Client: The target is a DUF2019 domain-containing protein from Butyricimonas virosa.

Its sequence: MRKIKNVEDALILFESNVDIIHECSKSGNYRKGNRAYDHVETIVKYLLENNAIESLKTFYESSDLYLRLSAAVYLAPLDSENCYKIIKEIMDADEGWASFDAKYTLKEWSKLSDPKVYDRILAK

My starting minibinder, 63 residues long: MTAEEFLSIVSEVMKENEVESEELMDEIINHILRILSRATNSSSAELVKEFVNDFLKLAAKQQ

Backbone model:
């Protein structure tokens, strides 16, 4: 992945890599999907380091369910009530990989929404 | 559960579903770690088995 230039660039890279993860789950290209996931964690770390994690809220209203899900997952430690609602709506849509991931995200909700999640990301 | 128990469960469910791909196993493991939390100690074997079975069903539909 290329160097992140600023917050706006980070959001472009976030959306691009999240789309790669989703497409790879659909096509079975798991190695490319795993690399894209590592990129997303690096992007989220950048956003946290620059006090810009809340910029991911721009994706809350996306028509792309997988992008909405991914943003809600990483915002959950600080915006847990809104993120829970978003993820539950995605689970209830019962559509492909987004709904699958939403279902299992909610089964582990207390861990996902724990503020210590950010400590794990920053330690990478 | 331990990392060894976790890997054994994933392998067992894949074998029960007649799937033996190292690449697919690695994907399932990474997918689980992204979602079911970092510590296999905190996830139940029943939850992991449910996840793997559901994963394999959805992956098969994408074929």

What is the site like?

Consultant: It is mostly helical, with aromatic residues such as Y30, W97, F100 and Y104 among charged ones such as D101, K103 and K107. The binder meets it mainly through helices 2 and 3. The structures are computed, not measured, as is every verdict on whether a change strengthens, weakens or maintains binding.

Client: The first round changes binder helix 2: E to Q at position 23, E to K at position 27 and I to Y at position 35.

Consultant: That is predicted to impair binding relative to the parent, meaning the best design so far. Q23 has no steady contact, and position 27 shifts from target Y30 to G28. Y35 gains a hydrogen bond to target D101 but loses isoleucine's packing against Y104, possibly a poor trade. The starting design stays.

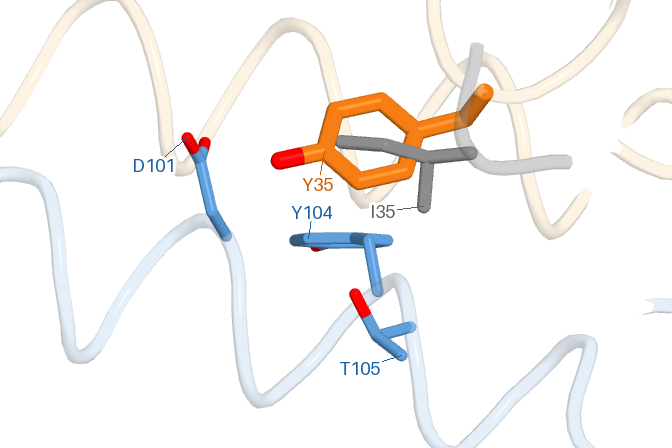
I to Y at position 35, with the old side chain gray, the new one orange, and target D101, Y104 and T105 blue. The close-ups each come from a single predicted structure, whose polar contacts are dashed; the discussion ignores those that don't recur across predictions.

Client: What about R to M at position 34 with F to V at position 51?

Consultant: The pair scores far below the parent. Binder R34 hydrogen-bonds to target N34 and lies against Y37, while binder F51 meets target F100 and Y104. Methionine lacks arginine's polar tip and valine lacks a ring, but the variant cannot be placed reliably, so both explanations are tentative.

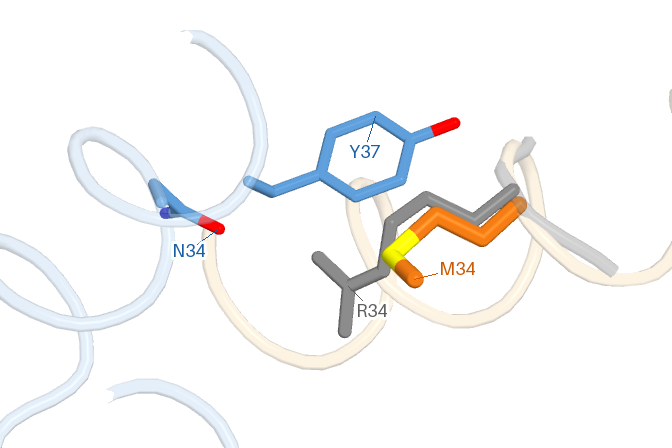
R to M at position 34, overlaid on the parent's pose beside target N34 and Y37.

Client: And F to Y at position 51 alone?

Consultant: It is predicted to bind more weakly. Tyrosine still rests against target F100 and Y104, while binder Q62 loses target W97. Perhaps the hydroxyl is unwelcome in this nonpolar patch, though the contacts do not settle that.

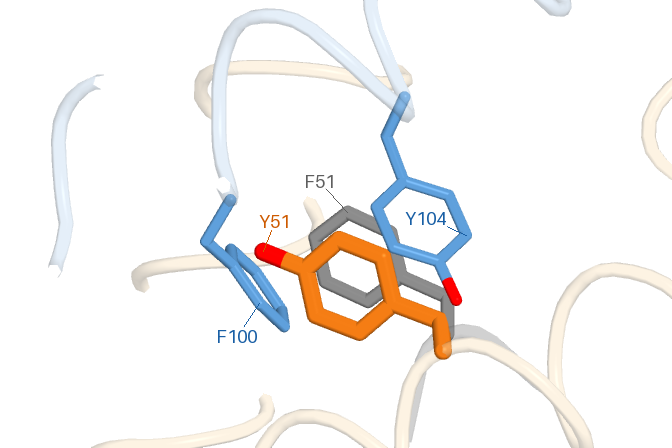
F to Y at position 51, with target F100 and Y104.

Client: Next, L to H at position 58 and A to V at position 59.

Consultant: Predicted binding is about the same, so the parent stays. On helix 3, position 58 still covers target G96, W97 and F100, and position 59 still touches W97, suggesting some tolerance here.

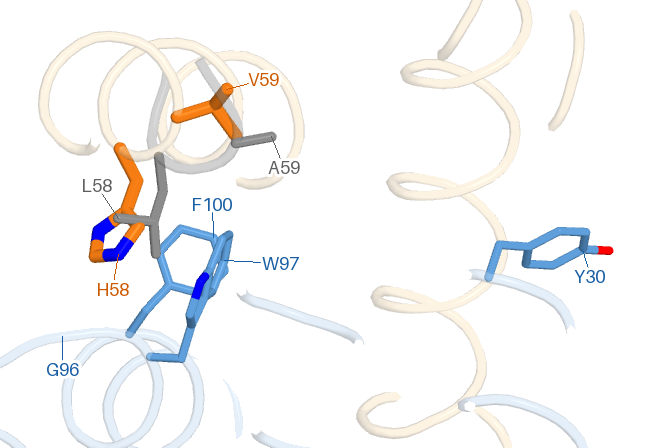
L to H at position 58 and A to V at position 59, near target G96, W97 and F100.

Client: How about F to P at position 51 and D to N at position 54?

Consultant: They are predicted to diminish binding sharply, and no dependable pose emerges. In the parent, both residues touch target F100 and Y104, and D54 adds a salt bridge to K103 and a hydrogen bond to Y104. Asparagine removes the charge, while proline removes an aromatic ring and may distort helix 3.

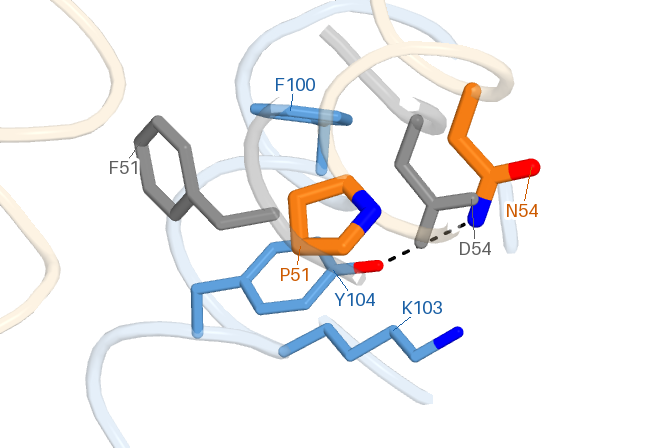
F to P at position 51 and D to N at position 54, with target F100, K103 and Y104.

Client: Then N to L at position 30 with D to E at position 54?

Consultant: This scores far below the parent. L30 touches target N34, as asparagine does. E54 stays against target F100 and Y104 but loses the K103 salt bridge and Y104 hydrogen bond. The longer acid may fit badly, although the leucine could also be responsible.

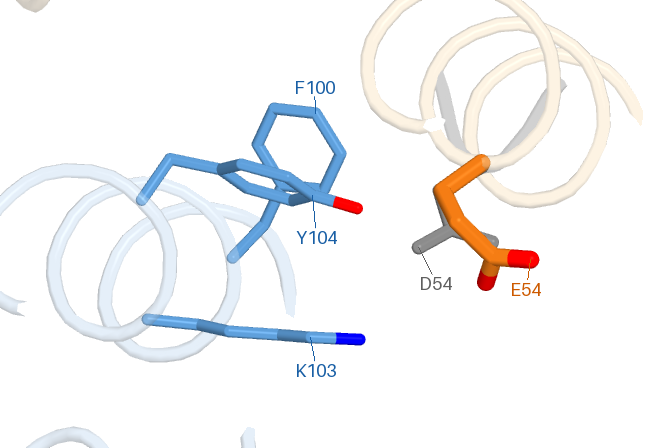
D to E at position 54, beside target F100, K103 and Y104.

Client: What does R to W at position 38 do?

Consultant: It scores level with the parent and is not kept. This loop position exchanges a glancing contact with target R120 for packing against K111, so the added bulk apparently buys little.

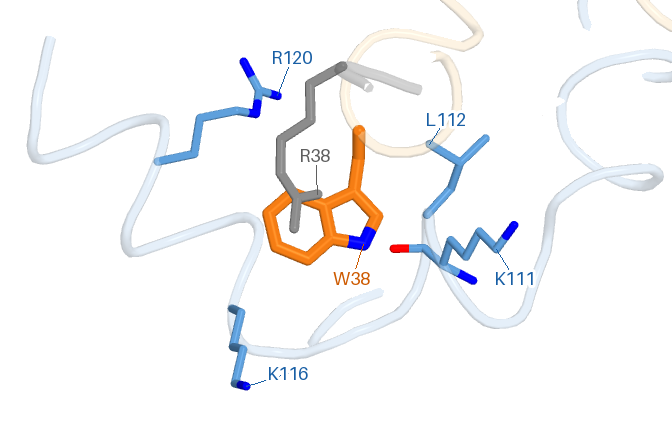
R to W at position 38, among target K111, L112, K116 and R120.

Client: And E to A at position 27 with E to Q at position 50?

Consultant: Predicted binding hardly moves, and the parent stays. A27 still touches target Y30. Q50 keeps its packing and backbone hydrogen bond with target Y104 but loses the salt bridges to K103 and K107, which suggests those are dispensable here.

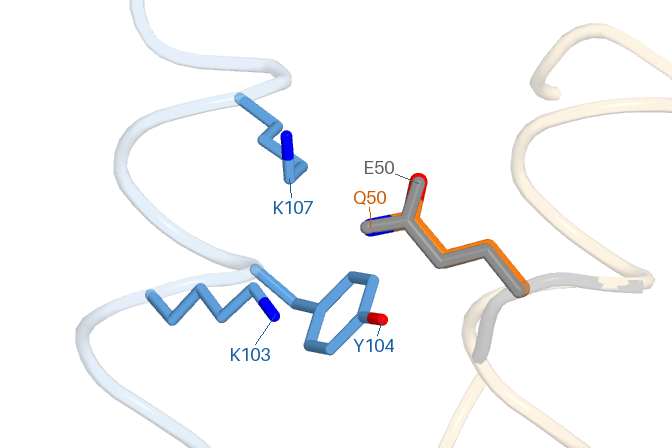
E to Q at position 50, with target K103, Y104 and K107.

Client: Now N to L at position 30, L to H at position 47 and F to Y at position 51.

Consultant: Together they are predicted to impair binding severely, with no trustworthy pose to inspect. Binder L47 normally lies against target Y104, K107 and E108, where histidine may be too polar. The other changes both appear in earlier losing rounds, so the blame may be shared.

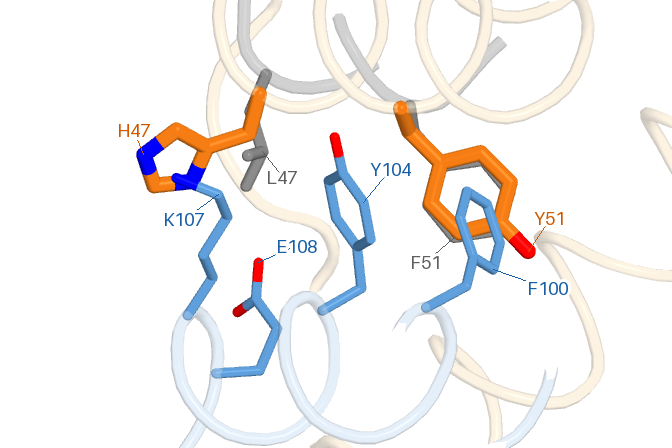
L to H at position 47 and F to Y at position 51, near target F100, Y104, K107 and E108.

Client: What about N to S at position 30?

Consultant: It is predicted to improve binding and becomes the parent. Where asparagine simply touches target N34, serine hydrogen-bonds to it and meets target Y30. Binder D26 also gains packing and a hydrogen bond with Y30, and binder E23 forms a salt bridge with target R31. The smaller side chain may let helix 2 settle closer.

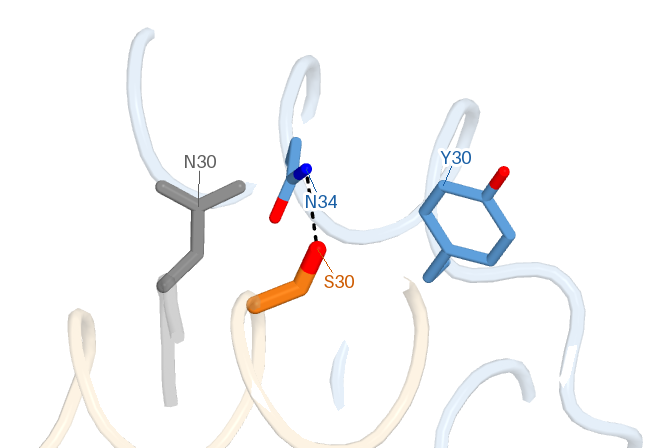
N to S at position 30, with target Y30 and N34.

Client: Next come S to T at position 11, E to F at position 27 and H to R at position 31.

Consultant: That design scores far below the new parent. Position 11 has no steady contact either way. F27 spreads onto target S25, G33 and Y37, and R31 replaces histidine's hydrogen bond to target D101 with a salt bridge, but leaves F100. Binder D26 and S30 lose target Y30, so the bulkier residues may unseat helix 2 despite their new contacts.

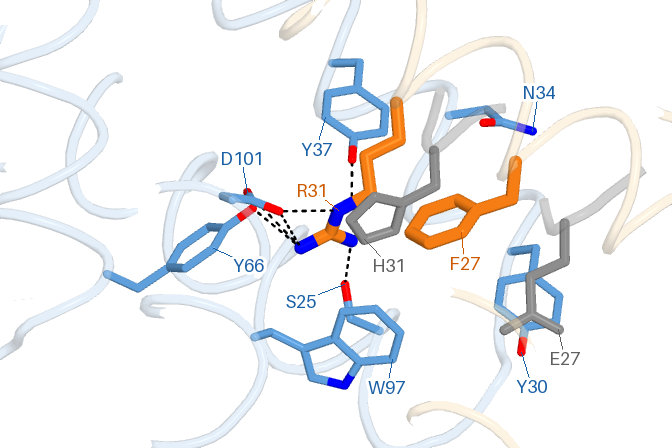
E to F at position 27 and H to R at position 31, among target S25, Y30, Y37, Y66, W97 and D101.

Client: And D to G at position 26 with D to N at position 54?

Consultant: The variant is predicted to bind much more weakly. G26 loses the hydrogen bond to target Y30 and only grazes it, and glycine may loosen the helix. N54 still hydrogen-bonds to target Y104 but loses its packing and the K103 salt bridge. Either change could account for the drop.

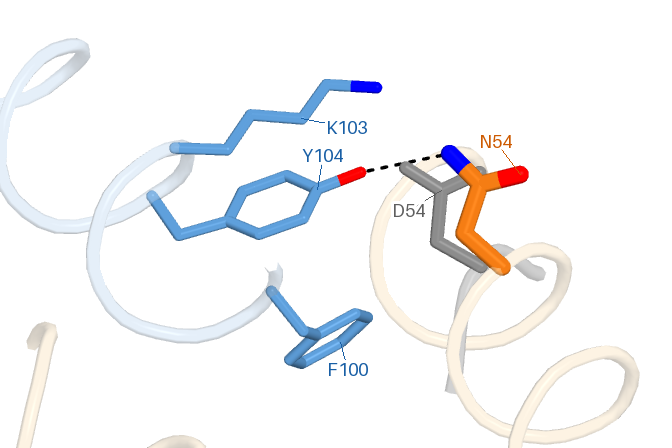
D to N at position 54, beside target F100, K103 and Y104.

Client: How do D to M at position 26 and R to V at position 38 fare?

Consultant: They score about even with the parent, which stays. M26 rests on target Y30 without the hydrogen bond. V38 keeps target L112, leaves V73, and touches R120 instead of bonding through the backbone. Nonpolar contact may offset the lost bonds.

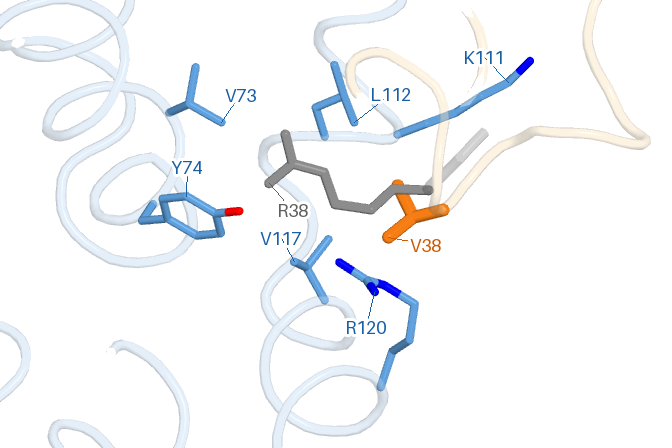
R to V at position 38, near target V73, L112 and R120.

Client: Then T to G at position 40 and Q to L at position 62?

Consultant: These are predicted to boost binding, and both carry forward. L62 sits against target W97, which glutamine only brushes in the parent, and binder A59 regains contact with that ring. Leucine plausibly suits the aromatic surface, but G40, just grazing target R120, may also help by freeing the loop.

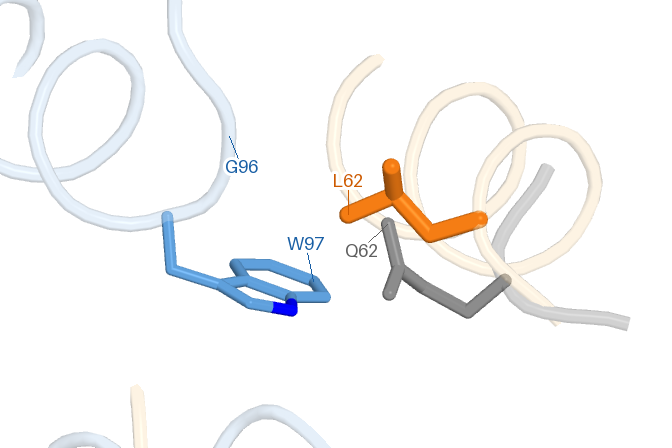
Q to L at position 62, with target G96 and W97.

Client: What about N to G at position 41, S to P at position 43 and L to F at position 47?

Consultant: The trio scores above the parent and replaces it. F47 meets target Y104, K107 and E108 as leucine does, perhaps more fully. Neither G41 nor P43 holds a steady contact, but they may reshape the loop, since binder R38 now reaches target I121. No single change can take the credit.

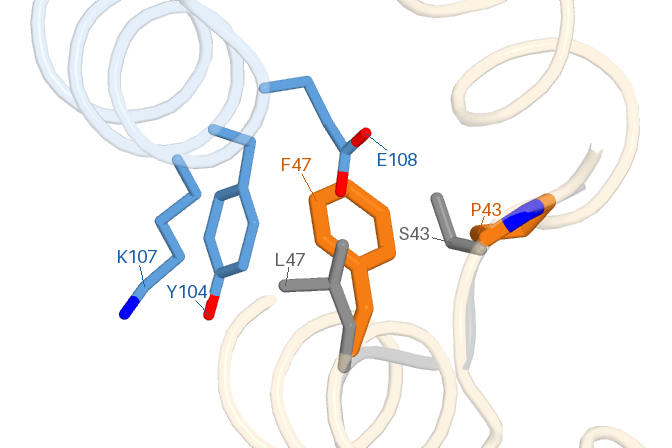
S to P at position 43 and L to F at position 47, with target Y104, K107 and E108.

Client: And D to M at position 54?

Consultant: Predicted binding is essentially unchanged, so aspartate stays. Methionine still lies against target Y104 but gives up its hydrogen bond, the F100 contact and the K103 salt bridge. Losing that bridge is therefore unlikely, by itself, to explain the earlier setbacks involving this position.

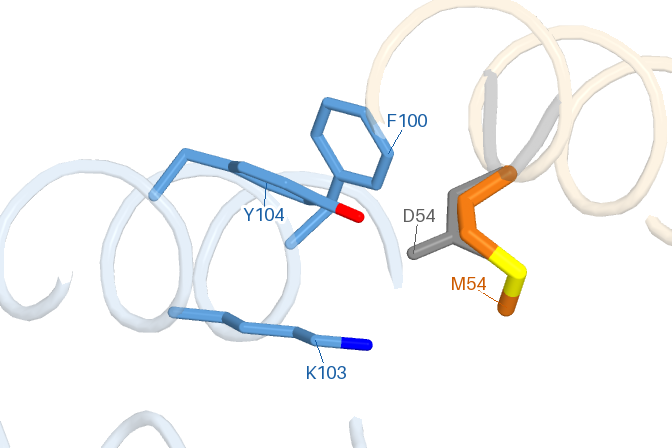
D to M at position 54, beside target F100, K103 and Y104.

Client: Which design is best overall?

Consultant: The current parent, carrying S30, G40, G41, P43, F47 and L62. It scores far above the start, with a confidently predicted interface.

Its sequence: MTAEEFLSIVSEVMKENEVESEELMDEIISHILRILSRAGGSPSAEFVKEFVNDFLKLAAKLQ

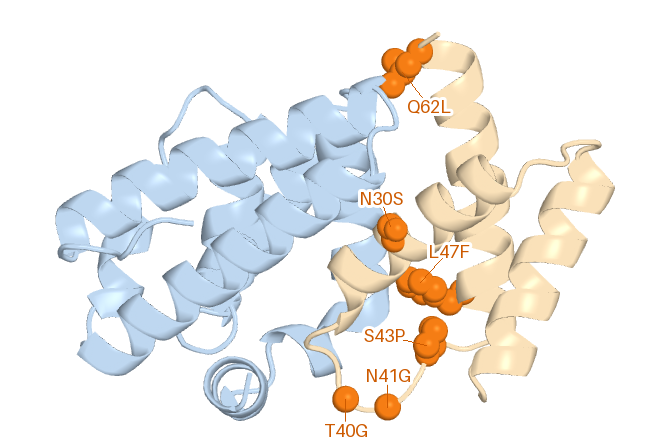
The final complex, with the target pale blue, the binder pale orange and side chains that differ from the start as orange spheres.

Client: So what does this target want from a binder?

Consultant: The predictions favor a nonpolar face on helix 3, with F47, F51, F55, L58 and L62 covering target Y104, F100 and W97. On helix 2, they favor a small hydrogen-bonding residue at position 30 beside target Y30 and N34, with binder H31 and I35 against target D101 and binder R34 against target Y37. Glycine and proline appear to suit the connecting loop, and the salt bridges from binder positions 50 and 54 seem negotiable.

They disfavor replacing binder F51, even with tyrosine. On evidence from combined changes only, they also argue against enlarging positions 27 and 31 together, glycine at position 26, and asparagine or glutamate at position 54.